The target was the Toprim domain of recombination protein RecR from Anoxybacillus flavithermus.

Target sequence: SIICVVQDPKDVIAMEKMKEYNGLYHVLHGAISPMEGIGPEDIKIAELLRRLQDETVQEVILATNPNIEGEATAMYISRLLKPTGVKITRIAHGLP

Starting antibody Fv, with its heavy chain (HC) and light chain (LC) each numbered sequentially: VH: QVQLVQSGAEVKKPGASVKVSCKGSGYLFKYLFIHWVRQAPGQRLEWIGEILIFYGIIKYNQKFKGRVTLTVDISASTAYMELSSLRSEDTAVYYCARDDYLQSFIPGMIWGQGTLVTVSS VL: DVVMTQSPLSLPVTPGEPASISCRSSQSLVYFMGKNLLNWYLQKPGQSPQLLIYGASNRASGVPDRFSGSGSGTDFTLKISRVEAEDVGVYYCMQNLKLPYTFGQGTKVEIK

Here is the predicted structure of the unmutated complex.
């Protein structure tokens, strides 16, 4: 299966409006932000890792926002997933 | 602001075990990979393994699997590498190293000072 | 294992002159988004390794701009535009794409 990782529930709606993706979603409920004191434990990264252990996932799409925090989050997740060999794709999602 | 401080040199006999410590600091310690790397005299650097304790991720170089154990004591901000069944060819300087989180978690940005382990009969 | 091969293995230089070190991998190091997982470290005499370049071409924090990295896929180069006395030591390339992560043989740079 394919999992698209987004920062919040409204991003799911944005992706669905494009009608180009028909897979599963994982909502982090935030992004890593040292300035705001938001670390990896404050968002749903651990839940993503557990989900990948329990499912046959062929690809993870990192669709966090195209800003400093979203890129940092995508890179951290990619580092965690690299040893697993799963295919990782980075995209910027559209905002209305 | 961040440094890694390793335990002191050790002299061991073949067949013994050694446990090297690597003390760090900061709340990010548990969220970042700690790598262990060794360097035998006159040889290249050799990666032993990595551990990220918060997510339970531990990977070993297959060369050492079965002889090496990586652990972290989160409350003490200290990583450990234990190598068992020591042989003379395990004589090396053992380093710990940590990724940096703000620049795409760059591998081996911060290194400990090294720990010389000498295995001789 | 991915084999990393450096050349030259010994590089005597005159201060102020450029230096160039080659690193070749036995497999492509391209990861997602076109990133090359190839890094360069300097080990000065009696010291721990220190990171110079990550991702083939990005200088680590605090590294002087006389150091630059280039290359893609399997062929990579580290250049020092003007070698200084503090640059002596052994330079290693390292790949962190495939387990186990592996280093090159090292290139010893010294003042002649």

All structures and changes in binding described here were computed, not measured.

The first step combined HC L52I in CDR-H2 with HC S104P in CDR-H3. The leucine had only grazed target Y76 and L80, and the serine target M75. Predicted affinity rose sharply, and the variant became the template, the design on which further substitutions were made. HC I52 rested against target L80, while HC P104 lay against target M75 and R79 and formed a backbone hydrogen bond to R79. A closer nonpolar fit and a stiffer loop may both have helped, but their effects could not be separated.

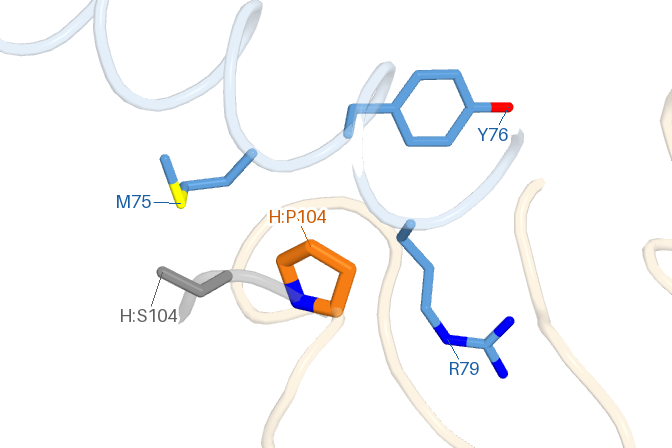
HC S104P beside target M75, Y76 and R79, with the old side chain in gray, the new one in orange and target residues in blue. The close-ups each come from a single predicted structure, whose polar contacts are dashed; some don't hold up in repeat predictions, and the text doesn't count them.

In step 2, HC D99E lengthened a CDR-H3 side chain that formed a salt bridge with target R79. The substitution was computed to be favorable and joined the template. Glutamate kept the bridge and also packed against the arginine, although the backbone hydrogen bond from HC P104 was lost. The extra methylene probably improved the fit while preserving the charge pairing.

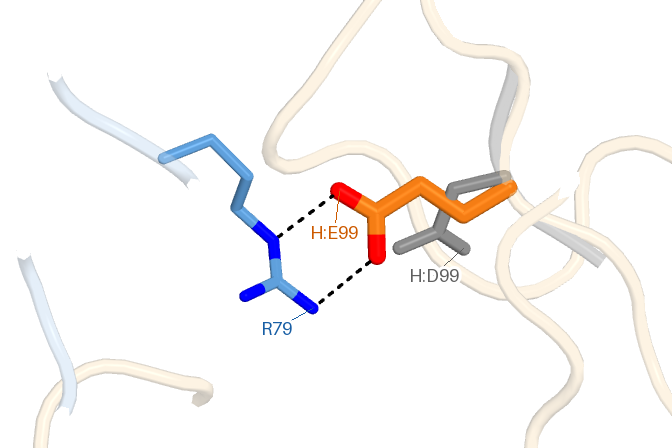
HC D99E beside target R79.

Step 3 paired HC Y55R in CDR-H2 with LC Y101G in CDR-L3. HC Y55 had covered target I45, A46, L49, Y76 and L80, and LC Y101 had hydrogen-bonded to target K82. The variant was expected to be a weaker binder and was set aside. Arginine bonded to the backbone of target P40 but gave up L49, Y76 and L80, and glycine made no lasting contact. Placing a charge on a hydrophobic patch was one plausible cost, and removing the LC ring another.

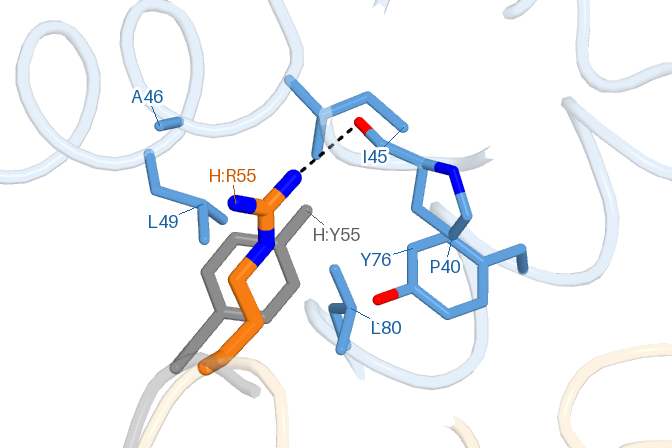
HC Y55R with target P40, I45, A46, L49, Y76 and L80.

Step 4 introduced HC Y55N over the same patch, along with HC Y31L in CDR-H1, where tyrosine had touched target P40 and hydrogen-bonded to E41. Predicted affinity fell, so the template stood. HC L31 retained only target P40, and HC N55 only target L49. The neighboring HC F54 gained contacts with the patch, but apparently could not make up for the missing aromatic surface.

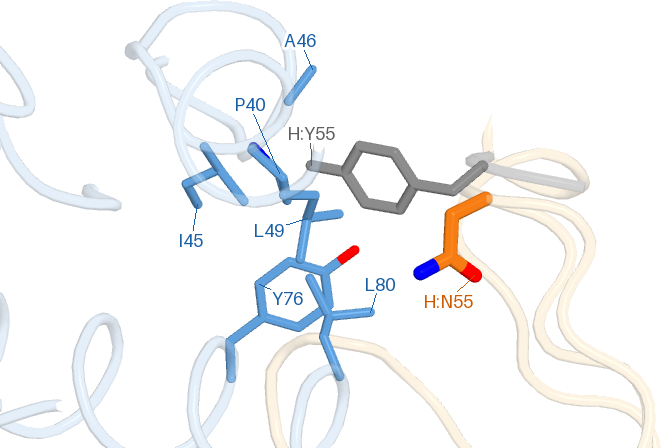
HC Y55N with target P40, I45, A46, L49, Y76 and L80.

HC F33Q and HC F54H, in step 5, replaced a CDR-H1 ring lying on target Y76 and R79 and a CDR-H2 ring lying on target E41. The pair was predicted to destabilize the complex and was not kept. Both new side chains merely brushed those partners, suggesting that the smaller, more polar groups filled the space less well.

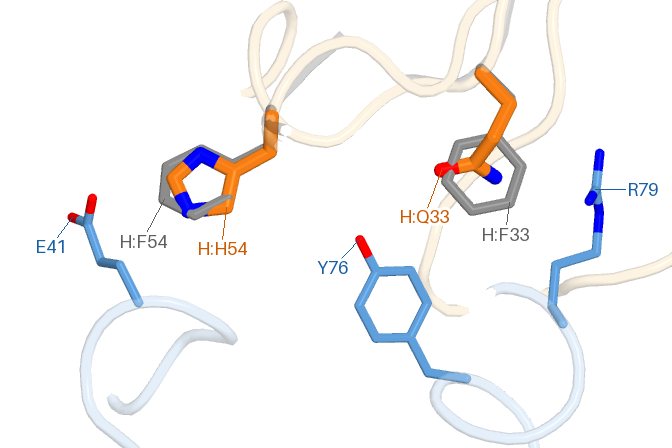
HC F33Q and HC F54H near target E41, Y76 and R79.

Step 6 combined HC F54L with LC F32Y in CDR-L1. HC F54 had contacted target E41, and LC F32 target M75, S78, I88, T89 and R90. This variant was expected to be a stronger binder and became the template. HC L54 reached target P40 as well as E41. LC Y32 exchanged target M75 and T89 for L62, and the adjacent LC Y31 gained a hydrogen bond to the backbone of target S78. Better seating of either loop could have accounted for the gain.

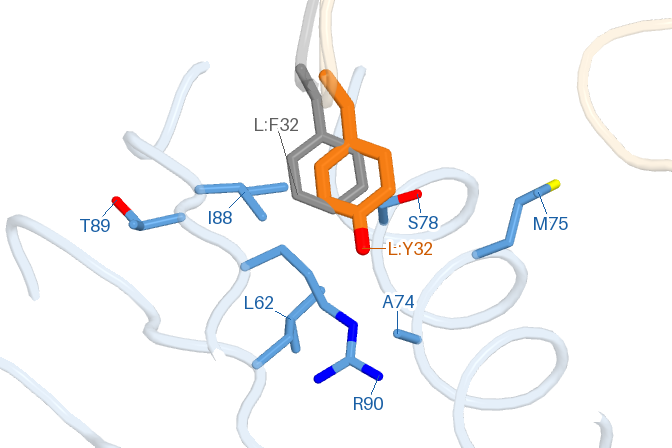
LC F32Y among target L62, M75, S78, I88, T89 and R90.

In step 7, HC I52N and LC Y101Q altered the contact with target L80 and a hydrogen bond to target K82, respectively. Predicted affinity hardly moved, and the template was retained. The glutamine only skimmed K82, but HC N52 hydrogen-bonded to target Y76, and HC Y55 to the backbone of target P40. The new polar contacts may have offset those lost.

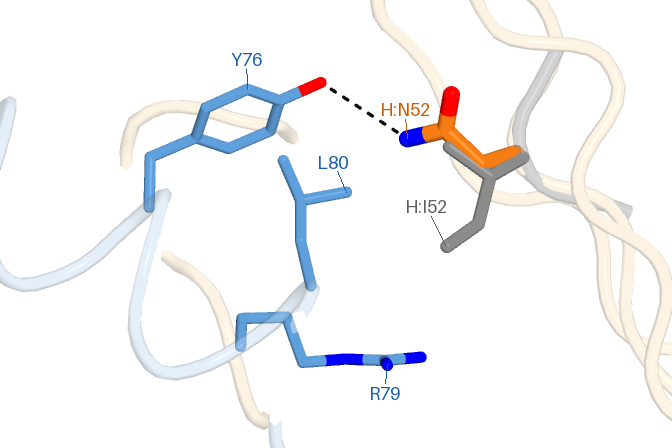
HC I52N near target Y76, R79 and L80.

Step 8 made HC Y31F, removing the hydroxyl from the tyrosine bonded to target E41, and HC F105R, replacing a CDR-H3 ring that spanned target M75, S78, R79 and K82. The combination was computed to be strongly unfavorable and was dropped. HC F31 kept its packing without the hydrogen bond, whereas HC R105 had no stable contact, and other CDR-H3 contacts shifted. Arginine was probably ill suited to a site flanked by positive charges, though the lost bond may also have mattered.

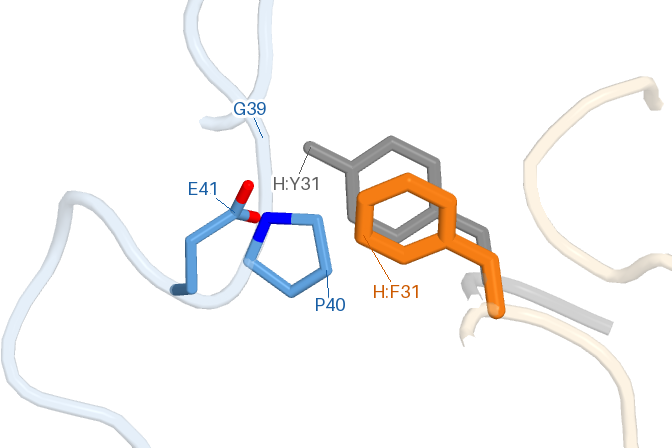
HC Y31F beside target G39, P40 and E41.

Step 9 joined HC Y101V in CDR-H3 to LC N96L in CDR-L3. The tyrosine had leaned on target P40 and Y76, and the asparagine's backbone had bonded to target K82. Predicted affinity fell, and neither substitution was carried forward. Both new residues preserved those contacts, which therefore did not explain the result. The cost may have been indirect, since HC F105 lost target S78 and LC Y32 lost target L62.

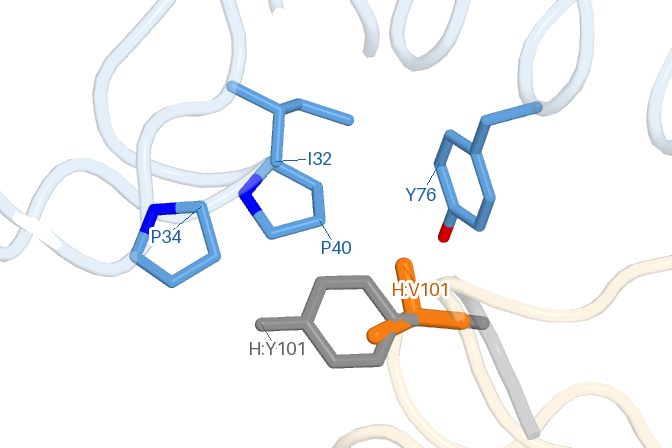
HC Y101V with target I32, P34, P40 and Y76.

LC K35M, alone in step 10, changed a CDR-L1 lysine resting on target M75. It was computed to be neutral and was not adopted. Methionine made the same contact, suggesting that the aliphatic part of the side chain mattered more here than its charge.

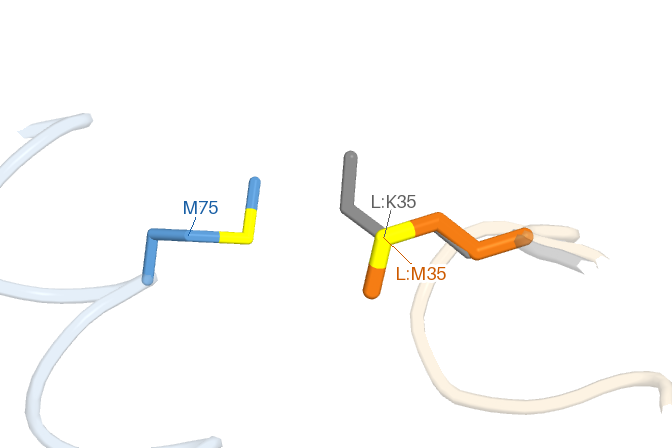
LC K35M beside target M75.

Step 11 combined HC I52W, at the contact with target L80, and HC Y101V, at the contact with target P40 and Y76. The variant was expected to be a much weaker binder and was discarded. Tryptophan reached target L49 as well as L80, and valine kept only Y76. Meanwhile HC Y55 lost target Y76 and L80, and HC F33 also lost Y76. The bulky indole may have crowded its neighbors, although its effect was not isolated from that of the valine.

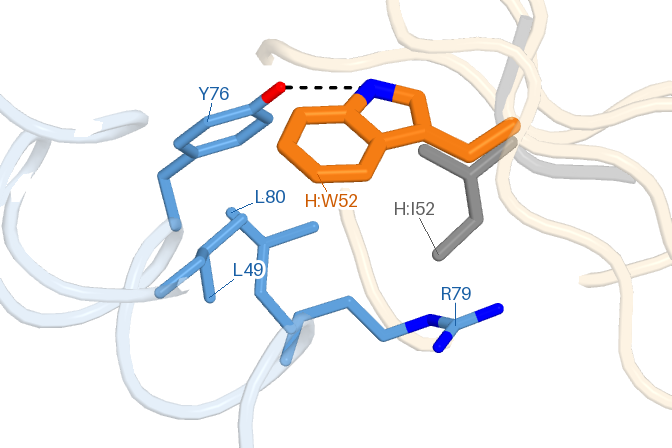
HC I52W among target L49, Y76, R79 and L80.

In step 12, HC Y31W replaced the tyrosine on target P40 and E41, and HC K59M replaced a CDR-H2 lysine on target P83. The predicted stability of the complex was essentially unchanged, so the template stayed. Tryptophan lay against target G39 and P40 and still hydrogen-bonded to E41, while methionine kept P83. An indole, like a phenol, offers both a flat face and a hydrogen-bond donor, which probably let it serve the same role.

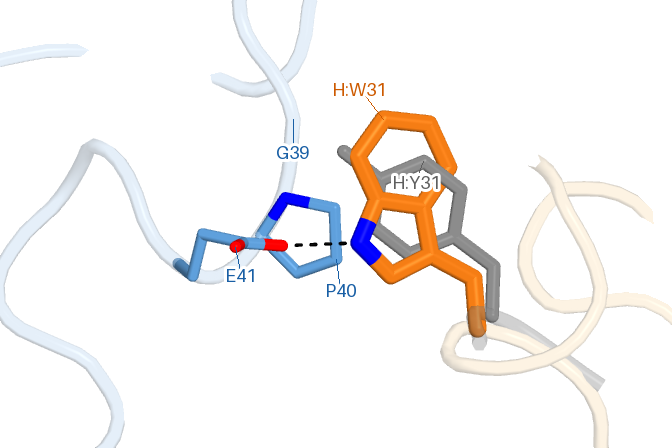
HC Y31W beside target G39, P40 and E41.

Step 13 introduced charges through HC Y31K, facing target P40 and E41, and HC L102E, at the CDR-H3 contact with target P34. Predicted affinity fell steeply, and the pair was rejected. The antibody was modelled in a different orientation, with HC E102 forming a salt bridge to target K44 and HC K31 finding no steady partner. Losing nonpolar contact with the target's prolines may have undermined the original arrangement.

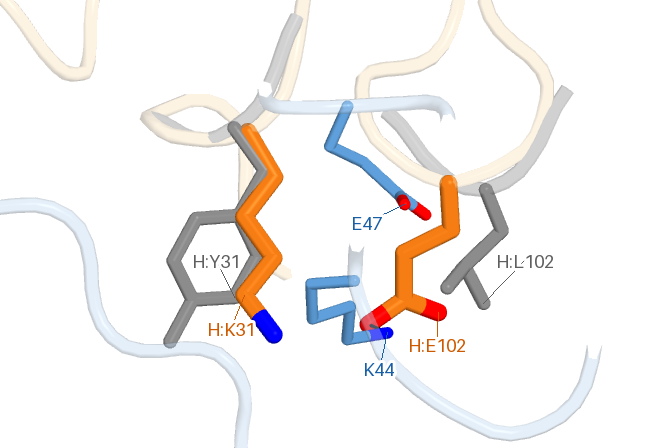
HC Y31K and HC L102E with target K44 and E47, the old binder superimposed on the new pose.

Step 14 paired HC Y55N with LC Y31W. HC Y55 had covered target A46, L49, Y76 and L80, while LC Y31 had touched target K82 and bonded to the backbone of S78. These substitutions were predicted to destabilize the complex greatly and were left out. Asparagine scarcely reached target L49 and L80, and tryptophan met K82 and I88 but lacked the hydrogen bond. Uncovering the hydrophobic patch and disturbing CDR-L1 could both have contributed.

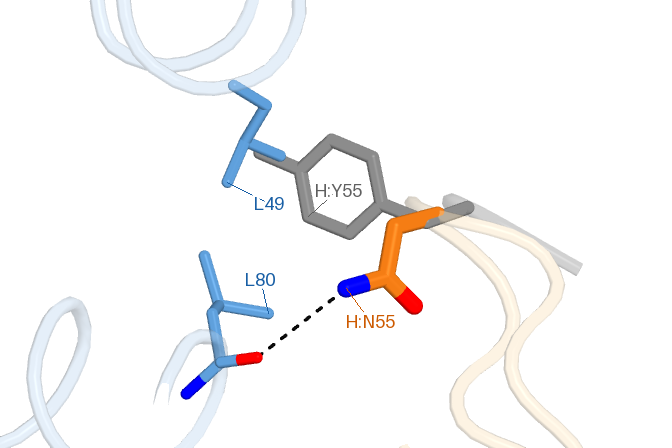
HC Y55N with target L49 and L80, the old binder superimposed on the new pose.

In step 15, LC N96E placed an acid at a position whose backbone bonded to target K82. Predicted affinity stayed about level, leaving the template as it was. Glutamate kept the bond and added a salt bridge to K82, which gained contact with LC Y101 and lost it with LC L37. The cost of stripping water from the charges may have cancelled the benefit of pairing them.

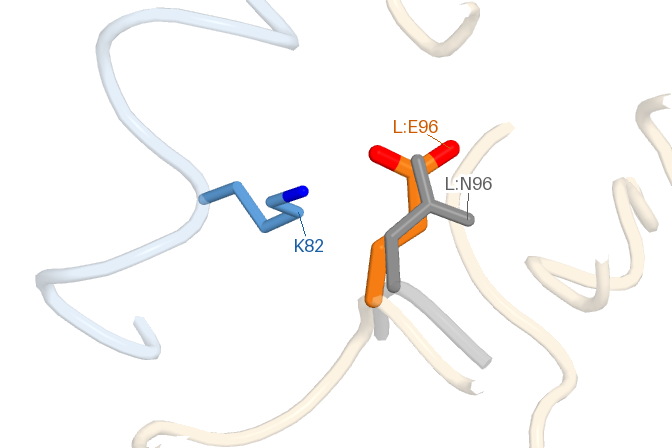
LC N96E beside target K82.

Step 16 made LC N96H at the same backbone contact with target K82. The variant was expected to bind about as well as the template and did not replace it. The bond persisted, and new contacts from LC Y32 to target A74 and from LC L97 to K82 brought no evident advantage. A residue acting through its backbone can plausibly accept several side chains.

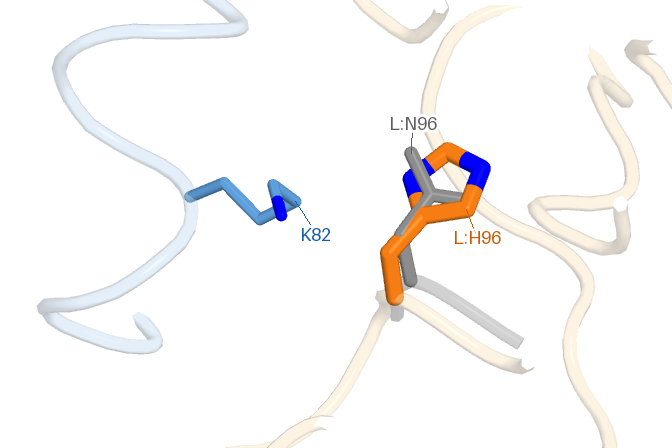
LC N96H beside target K82.

Step 17 combined HC F33N, at the ring on target Y76 and R79, with HC Y101R, at the ring on target P40 and Y76. The pair was computed to be highly unfavorable and was not retained. The complex could not be modelled reliably, so no new contacts could be assigned. Loss of the aromatic surface around target Y76 was only a tentative explanation.

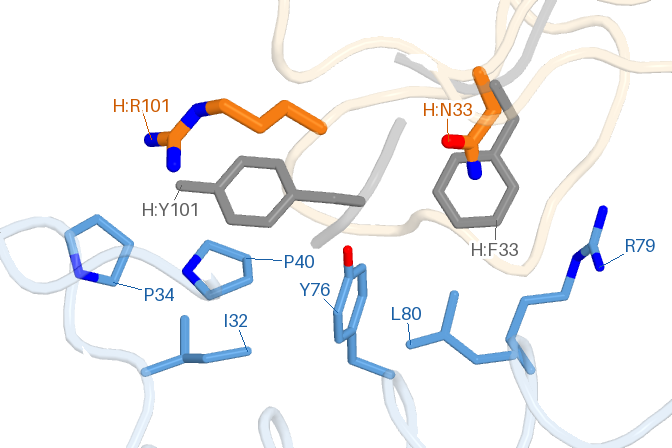
HC Y101R and HC F33N with target P34, P40, Y76, R79 and L80, the variant superimposed on the earlier design's pose.

The best design of the series was the template from step 6. It carried HC L52I, HC F54L, HC D99E, HC S104P and LC F32Y, and was expected to be a much stronger binder than the starting antibody.

Final sequence: VH: QVQLVQSGAEVKKPGASVKVSCKGSGYLFKYLFIHWVRQAPGQRLEWIGEIIILYGIIKYNQKFKGRVTLTVDISASTAYMELSSLRSEDTAVYYCAREDYLQPFIPGMIWGQGTLVTVSS VL: DVVMTQSPLSLPVTPGEPASISCRSSQSLVYYMGKNLLNWYLQKPGQSPQLLIYGASNRASGVPDRFSGSGSGTDFTLKISRVEAEDVGVYYCMQNLKLPYTFGQGTKVEIK

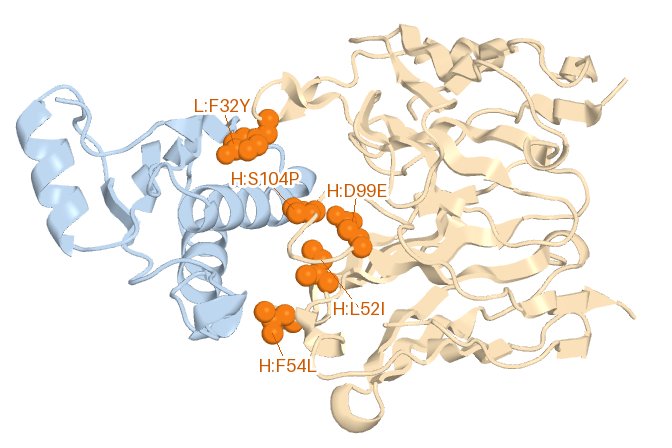
The final complex, with the target in pale blue, the binder in pale orange and side chains that differ from the start as orange spheres.

Overall, the predictions favored a binder that covered the target's helical stretch from M75 to P83 with nonpolar side chains while pairing R79 with acids. HC E50 and HC E99 supplied those charges, and glutamate over aspartate at HC 99 was the only gain traced to a single substitution. Around them, the favored designs kept aromatic rings at HC 33, 55, 101 and 105, with HC Y55 over target A46, L49, Y76 and L80. They also had proline at HC 104 and medium-sized aliphatic residues at HC 52 and 54. Target P40 and E41 were best served by a ring with a hydrogen-bond donor at HC 31, and target P34 was met by HC L102. Tyrosines at LC 31 and 32 engaged target S78, K82 and the nearby strands.

The predictions disfavored variants that traded the HC rings for small or charged residues, put tryptophan at HC 52 or placed an acid at HC 102, although all of that evidence came from paired substitutions. LC 35, LC 96 and HC 59 appeared more tolerant, and even an added salt bridge to target K82 brought no clear rise in predicted affinity.